A phenylalanine on a helix of the target, an excisionase family DNA binding protein from Micromonosporaceae, offered the starting nanobody both an aromatic ring to lean on and a backbone to pair with. Every structure and binding outcome described here was computed, not measured.

Target sequence: MWTEERIRALGAVTTVATAASIFAISRSTAYELVQLNEFPVPVLRFGSRYRVPVAAIIAALHMAPAADSEEPHRTT

Starting nanobody, numbered sequentially rather than by an antibody scheme: EVQLVESGGGLVQAGESLRLSCAASGSRLSLVIVGWYRQPPGKQREGVAAIIGDGSGNYAESVKGRFAISKANAKNTVYLQMNSLRPEDTAVYYCKVVLQNRDYWGQGTQVTVSS

In silico complex, binder last:
């Protein structure tokens, strides 16, 4: 089970495979979404490798609709 | 550009059910981080239900046991099954998707529950 504390412990960046585990999708689905630019977070490319910013993962999880939380960008 | 279209809202009596749909336009979208919000009359928009990937749904306490979120990835559609509706569930319901750390919202669908 991925807690926010465990995610932060990954460091500044992580792999697409680890991000897939956090987002509860298969590795093959994750790589497909990266290639289509449909991944939930930006993915960085360093040579032949992808890196996923951990801060972006946490921000995306906080953007999910959550029980009893305030919604960003509301107009009221 | 992703567009979300909600449907299935309407006027119902307390105790009845409705199923909301949110269809994502654009043939290649995956609904990884997706959920439903609602805005009751005169109140702030609030989270109702969310699903991340193929995981379990998360729900606001006020709807647990009555609402169920699901998705059909092949149809790029997310659903909200709303059972045992109450007048306090009256709101405009919005779906939201997160892509590339950006929020994408539907235009909303009105749900009105009369007593």
């Amino acid at each position: 089970m991925w807690t926010e504390e465990r995610i932060r412990a990954l460091g500044a960046v992580t792999t697409v495979a680890t991000a897939a585990s956090i987002f509860a999708i298969s590795r093959s689905t994750a790589y497909e979404l990266v290639q289509l630019n449909e991944f939930p977070v930006p993915v960085l490319r360093f040579g032949s490798r992808y890196r996923v910013p951990v801060a972006a993962i946490i921000a995306a999880l906080h953007m999910a609709p959550a029980a009893d939380s305030e919604e960003p960008h509301r107009t009221t | 550009e992703v567009q979300l279209v909600e449907s299935g809202g309407g006027l119902v009596q307390a105790g009845e059910s409705l199923r909301l749909s949110c269809a994502a336009s654009g043939s290649r979208l995956s609904l990884v981080i997706v959920g439903w919000y609602r805005q009751p009359p005169g109140k702030q928009r609030e989270g109702v239900a969310a699903i991340i990937g193929d995981g379990s749904g998360n729900y606001a306490e006020s709807v647990k046991g009555r609402f169920a979120i699901s998705k059909a990835n092949a149809k790029n559609t997310v659903y909200l099954q709303m059972n045992s509706l109450r007048p306090e569930d009256t709101a405009v319901y919005y779906c939201k998707v997160v892509l590339q750390n950006r929020d994408y919202w539907g235009q909303g669908t009105q749900v009105t529950v009369s007593s």

That phenylalanine, F23, met binder V32 and I33 in CDR1 and I52 and G53 in CDR2. The binder's CDR3 followed the target loop from E38 to P42, while binder Y37, A50, K96 and V98 gathered around target M63 and P65.

One would expect the first variant, G53→L in CDR2, to bind far more weakly than the starting design. The glycine had formed a backbone hydrogen bond with target F23, and with leucine no reliable pose emerged. Backbones that approach so closely may leave no room for a side chain.

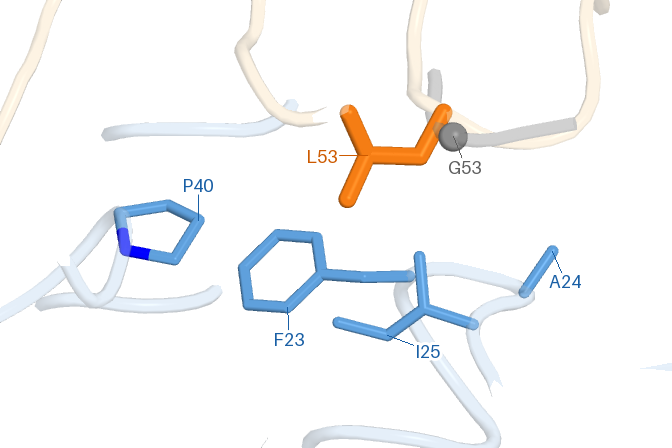
G53→L beside target F23, A24, I25 and P40, with the old side chain gray, the new one orange and target residues blue. In every panel, a dashed line is a polar contact in that particular model; the text goes by what most predictions agree on, which may be fewer bonds.

V98→E with L99→V, both in CDR3, appeared to impair predicted binding severely. Binder V98 had rested against target M63, and L99 against target E38, but the variant could not be placed with confidence. A charge beside a nonpolar methionine was a plausible cause, although neither substitution was tested alone.

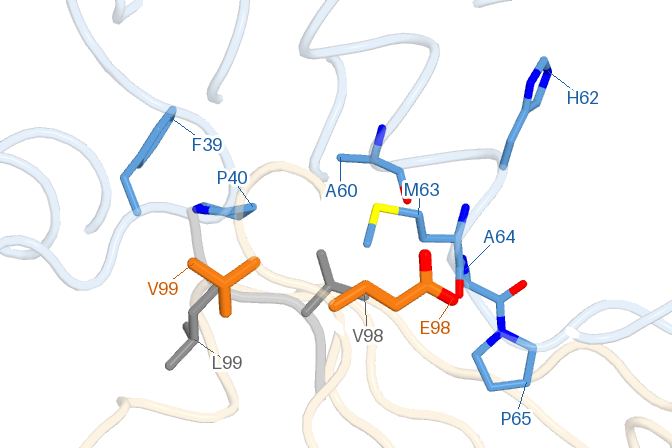
V98→E and L99→V, laid onto the earlier pose, near target F39, P40 and M63.

I33→H in CDR1 with L99→P in CDR3 was a large predicted loss, leaving no dependable model of the complex. Binder I33 had nestled among target F23, P40, A60 and A64. Histidine may have been too polar for that patch, or proline may have distorted the binder loop beside target E38.

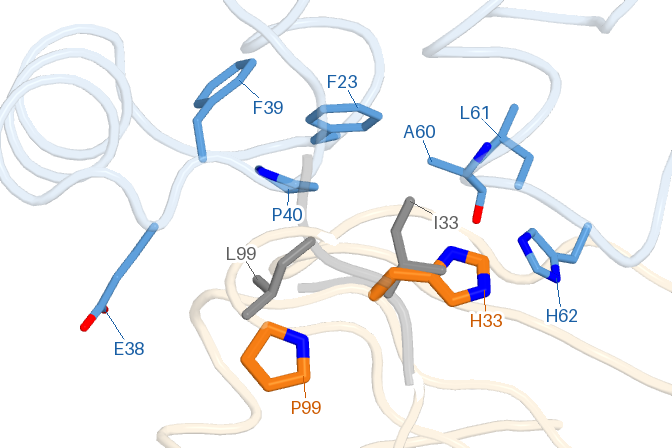
I33→H and L99→P near target F23, E38, P40 and A60.

My guess from the modelling was that L29→Y with I33→G, both in CDR1, greatly weakened binding. Binder L29 had lain against target E38 and hydrogen-bonded to it through its backbone, and the variant found no convincing pose. Glycine removed the side chain that had covered target F23 and P40, though the bulkier tyrosine could also have contributed.

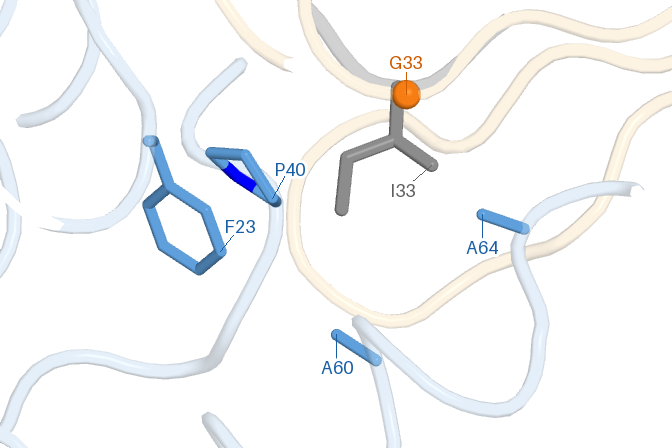
I33→G, laid onto the earlier pose, with target F23, P40, A60 and A64.

The variant with L29→A and G35→D, again in CDR1, was expected to bind about as tightly as the starting design, and it was not kept. Alanine only grazed target E38, while aspartate brushed target M63, A64 and P65, where glycine had brushed P65. Binder I33 also lost contact with target A64, and binder Y37 with target P65. The contacts did not explain why this cost so little.

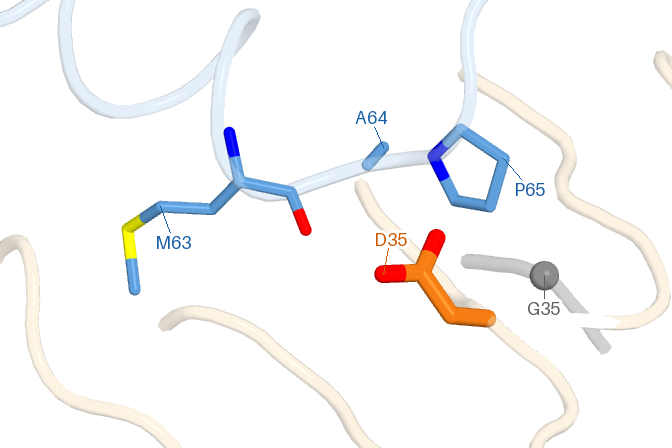
G35→D beside target M63, A64 and P65.

V98→Q alone appeared to impair modelled binding sharply. Where this CDR3 valine had leaned on target M63, glutamine gave no trustworthy pose. Together with the earlier glutamate, this suggested that a compact, nonpolar side chain suited the position better than a long, polar one, even without a charge.

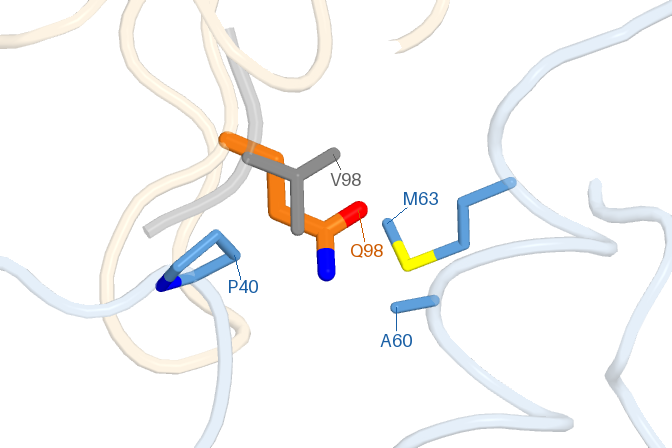
V98→Q near target P40, A60 and M63.

R28→I in CDR1 with D103→S in CDR3 was a heavy loss for computed binding. Binder R28 had lain against target L36, and binder D103 had only skimmed target M63. The variant had no reliable pose, a bigger effect than those modest contacts could explain.

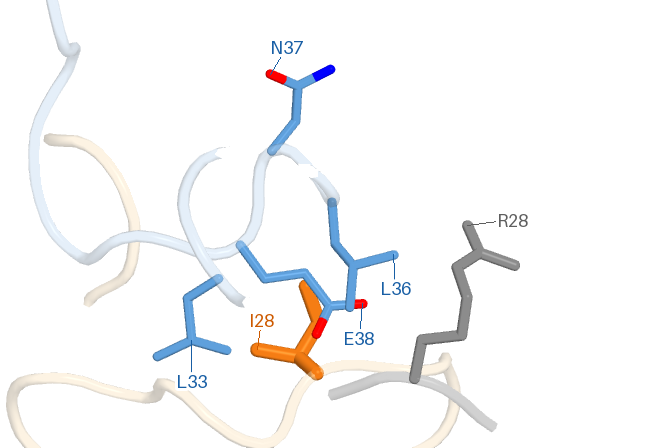
R28→I, laid onto the earlier pose, near target L33, L36, N37 and E38.

My reading of the prediction was that G53→D in CDR2 with L99→I in CDR3 weakened binding drastically. With the complex now uncertain, neither the backbone bond to target F23 nor the contact with target E38 could be confirmed. Aspartate, like leucine before it, may have crowded a place suited to glycine, but this pair alone could not assign the blame.

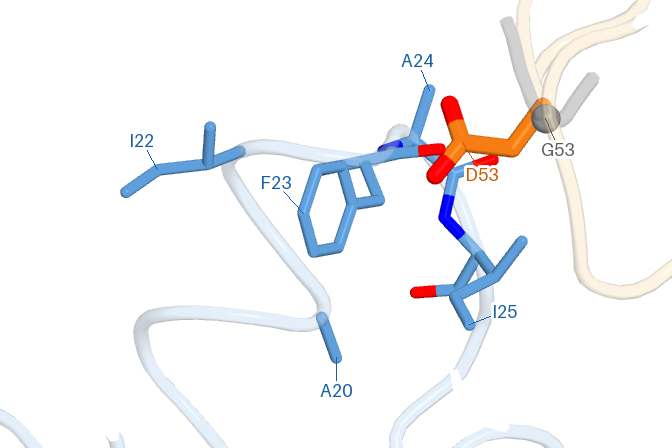
G53→D, laid onto the earlier pose, beside target I22, F23, A24 and I25.

One would expect the variant with G35→F in CDR1 and A50→W in CDR2 to bind much more weakly than the starting design. Binder A50 had sat against target P65, which binder G35 just reached, and the variant yielded no credible pose. Aromatic rings often stack well on proline, but adding both probably overfilled the space.

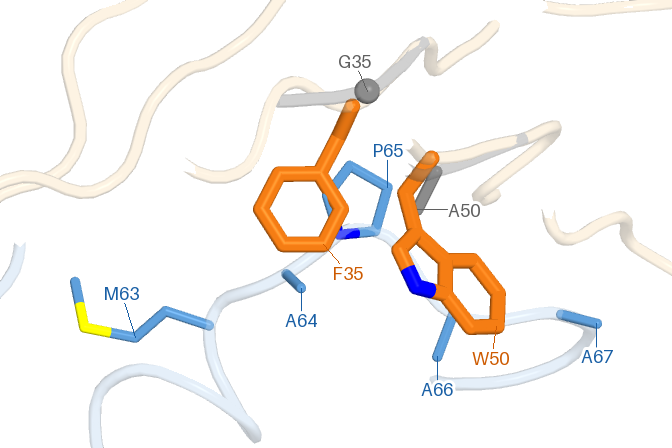
A50→W and G35→F, laid onto the earlier pose, along target M63 to A67.

N58→K in CDR2 with N101→G in CDR3 appeared to improve predicted binding, and this became the best design so far. Binder position 58 made no lasting target contact before or after. Glycine kept the backbone hydrogen bond with target P40 but gave up asparagine's contacts with target V41, P42 and A56. Binder Q100 gained contact with target N37, while binder R28 left target L36 and binder L29 lost its bond to target E38. Removing a polar amide from nonpolar surroundings may have helped, though lysine's share was unknown.

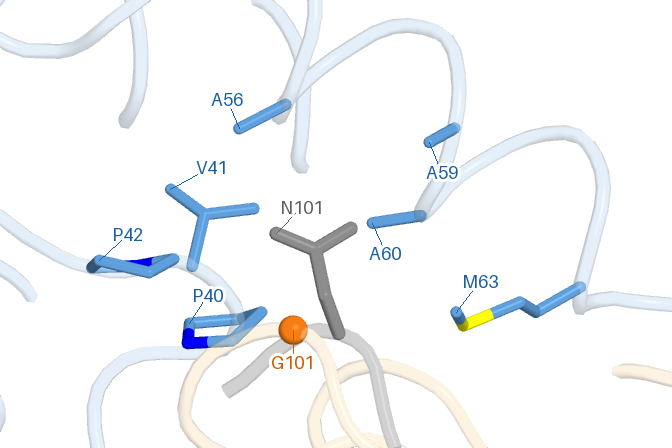
N101→G with target P40, V41, P42 and A56.

L99→I, added to that design, was a predicted gain for binding and was carried forward. Both side chains lay against target E38, so the contacts offered no explanation. Isoleucine branches nearer the backbone and may have steadied an extended stretch of CDR3. The result also pointed to G53→D as the earlier culprit, although the background had since changed.

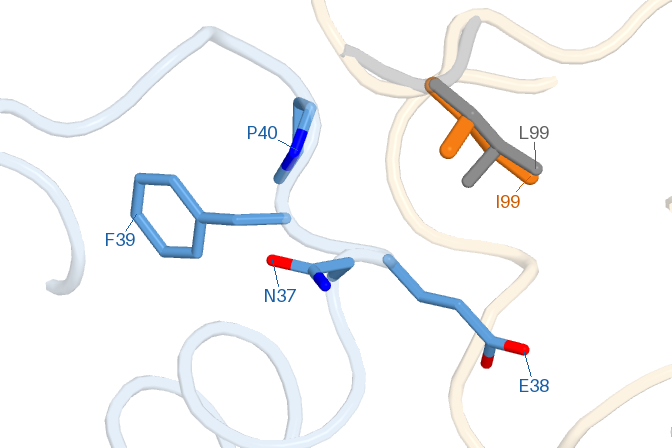
L99→I beside target N37, E38, F39 and P40.

My guess from the computation was that G26→S with V32→A, both in CDR1, greatly weakened binding relative to the best design so far. Valine had fitted against target F23, I25 and P40, whereas alanine only brushed I25 and P40. Serine came faintly into contact with target E38, and binder R28 gained a salt bridge with target E32. Neither seemed to make up for the lost hydrophobic packing.

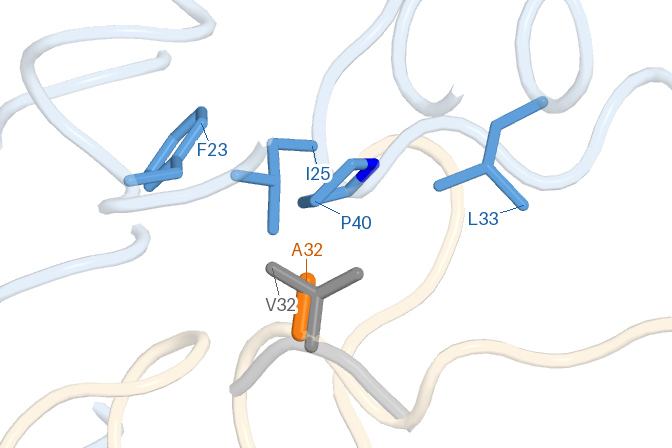
V32→A among target F23, I25, L33 and P40.

The variant with S27→G in CDR1 and G53→E in CDR2 was expected to bind far more weakly than the best design so far. It had no dependable pose. Glycine removed the serine that had hydrogen-bonded to target E38, and glutamate again put a side chain where the binder's backbone met target F23. Either could have hurt, but the result matched the other substitutions at binder G53.

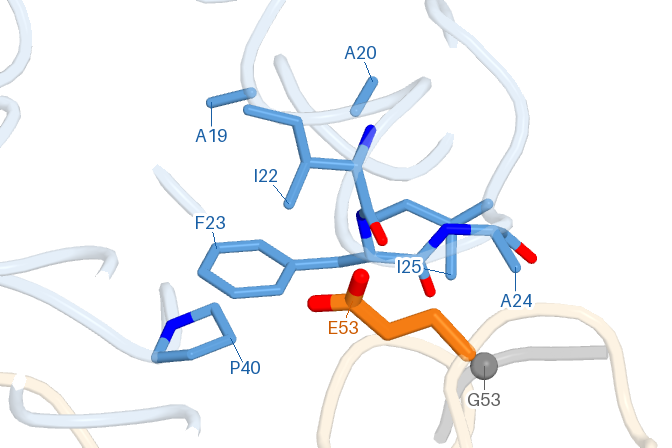
G53→E, laid onto the earlier pose, near target I22, F23, A24 and I25.

S30→V in CDR1 with A50→F in CDR2 appeared to impair modelled binding, though less severely. Binder position 30 traded a glancing contact with target L33 for one with E38. Phenylalanine spread from target P65 onto A64 and A66, and binder Q100 gained hydrogen bonds to the target backbone at F39 and V41, but binder I33 lost target A64. The ring may have displaced its neighbours, so added contacts need not have meant a better fit.

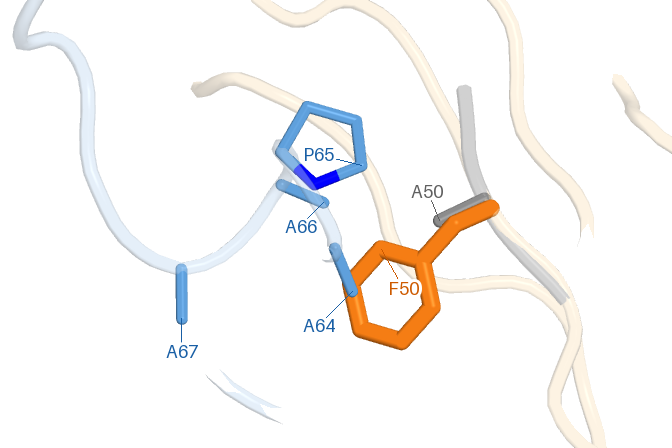
A50→F beside target A64, P65, A66 and A67.

K58→I in CDR2 with Q100→F in CDR3 was a large predicted loss, and the variant could not be reliably positioned. Lysine had scarcely reached target A67, whereas glutamine had rested on target N37 and paired its backbone with target F39 and P40. That made the bulky ring the likelier cause, though it was not tested separately.

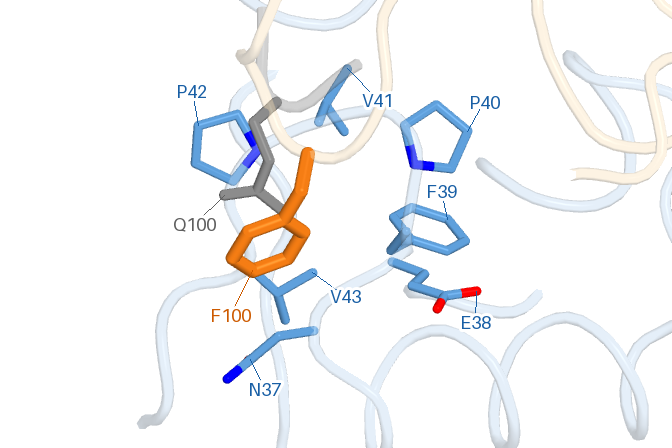
Q100→F along target N37 to V43.

My reading of the model was that G101→M with D103→N, both in CDR3, strengthened binding over the best design so far, and both were kept. Methionine retained the backbone bond with target P40 and settled among target V41, P42, A56, A59, A60 and M63. Binder Q100 gained hydrogen bonds to the backbone of target F39 and V41. Binder D103 had by then been resting against target M63, which asparagine only grazed. A flexible, nonpolar side chain filling a hydrophobic pocket was the natural explanation, although losing the charge at 103 might also have mattered.

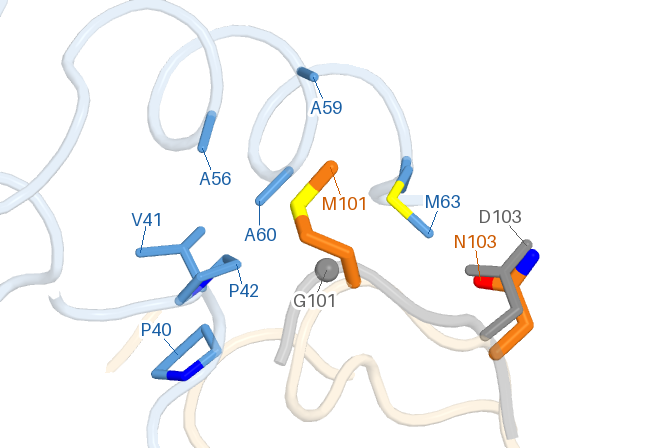
G101→M and D103→N with target P40, V41, P42, A56, A59, A60 and M63.

This last variant was the best overall. It differed from the start by N58→K, L99→I, N101→M and D103→N, and it was predicted to bind far better, with a confidently modelled interface.

Final sequence: EVQLVESGGGLVQAGESLRLSCAASGSRLSLVIVGWYRQPPGKQREGVAAIIGDGSGKYAESVKGRFAISKANAKNTVYLQMNSLRPEDTAVYYCKVVIQMRNYWGQGTQVTVSS

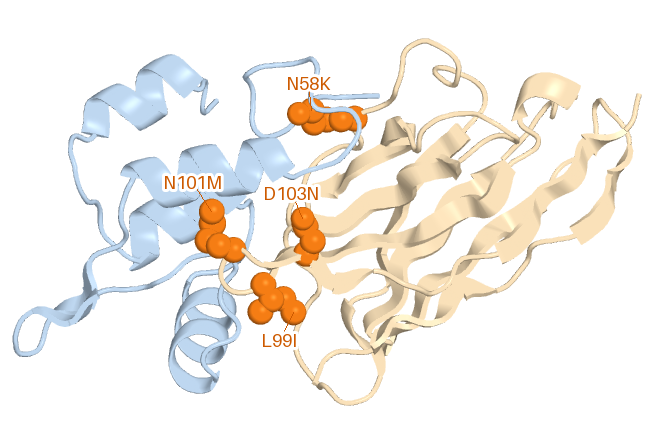
The final complex, with the target pale blue, the binder pale orange and the side chains that differ from the start as orange spheres.

The predictions favored a binder that combined backbone pairing with well-fitted hydrophobic side chains. Around target F23 and P40, that meant branched, nonpolar residues such as binder V32, I33 and I52, with glycine at binder 53, where it and D54 paired with the backbone of target F23 and A24. In CDR3, they favored compact V98 against target M63, I99 against target E38, Q100 hydrogen-bonding along the target loop, and M101 in the pocket between that loop and the helix bearing target A56 and A60. Binder Y37 and K96 held the backbone of target M63, and binder S27 bonded to target E38.

The predictions argued against a long, polar side chain at binder 98 and against every replacement tried for G53. Less certainly, since the substitutions came in pairs, they also disfavored shrinking binder V32 or I33, putting histidine at 33, and placing aromatic rings at 50 or 100.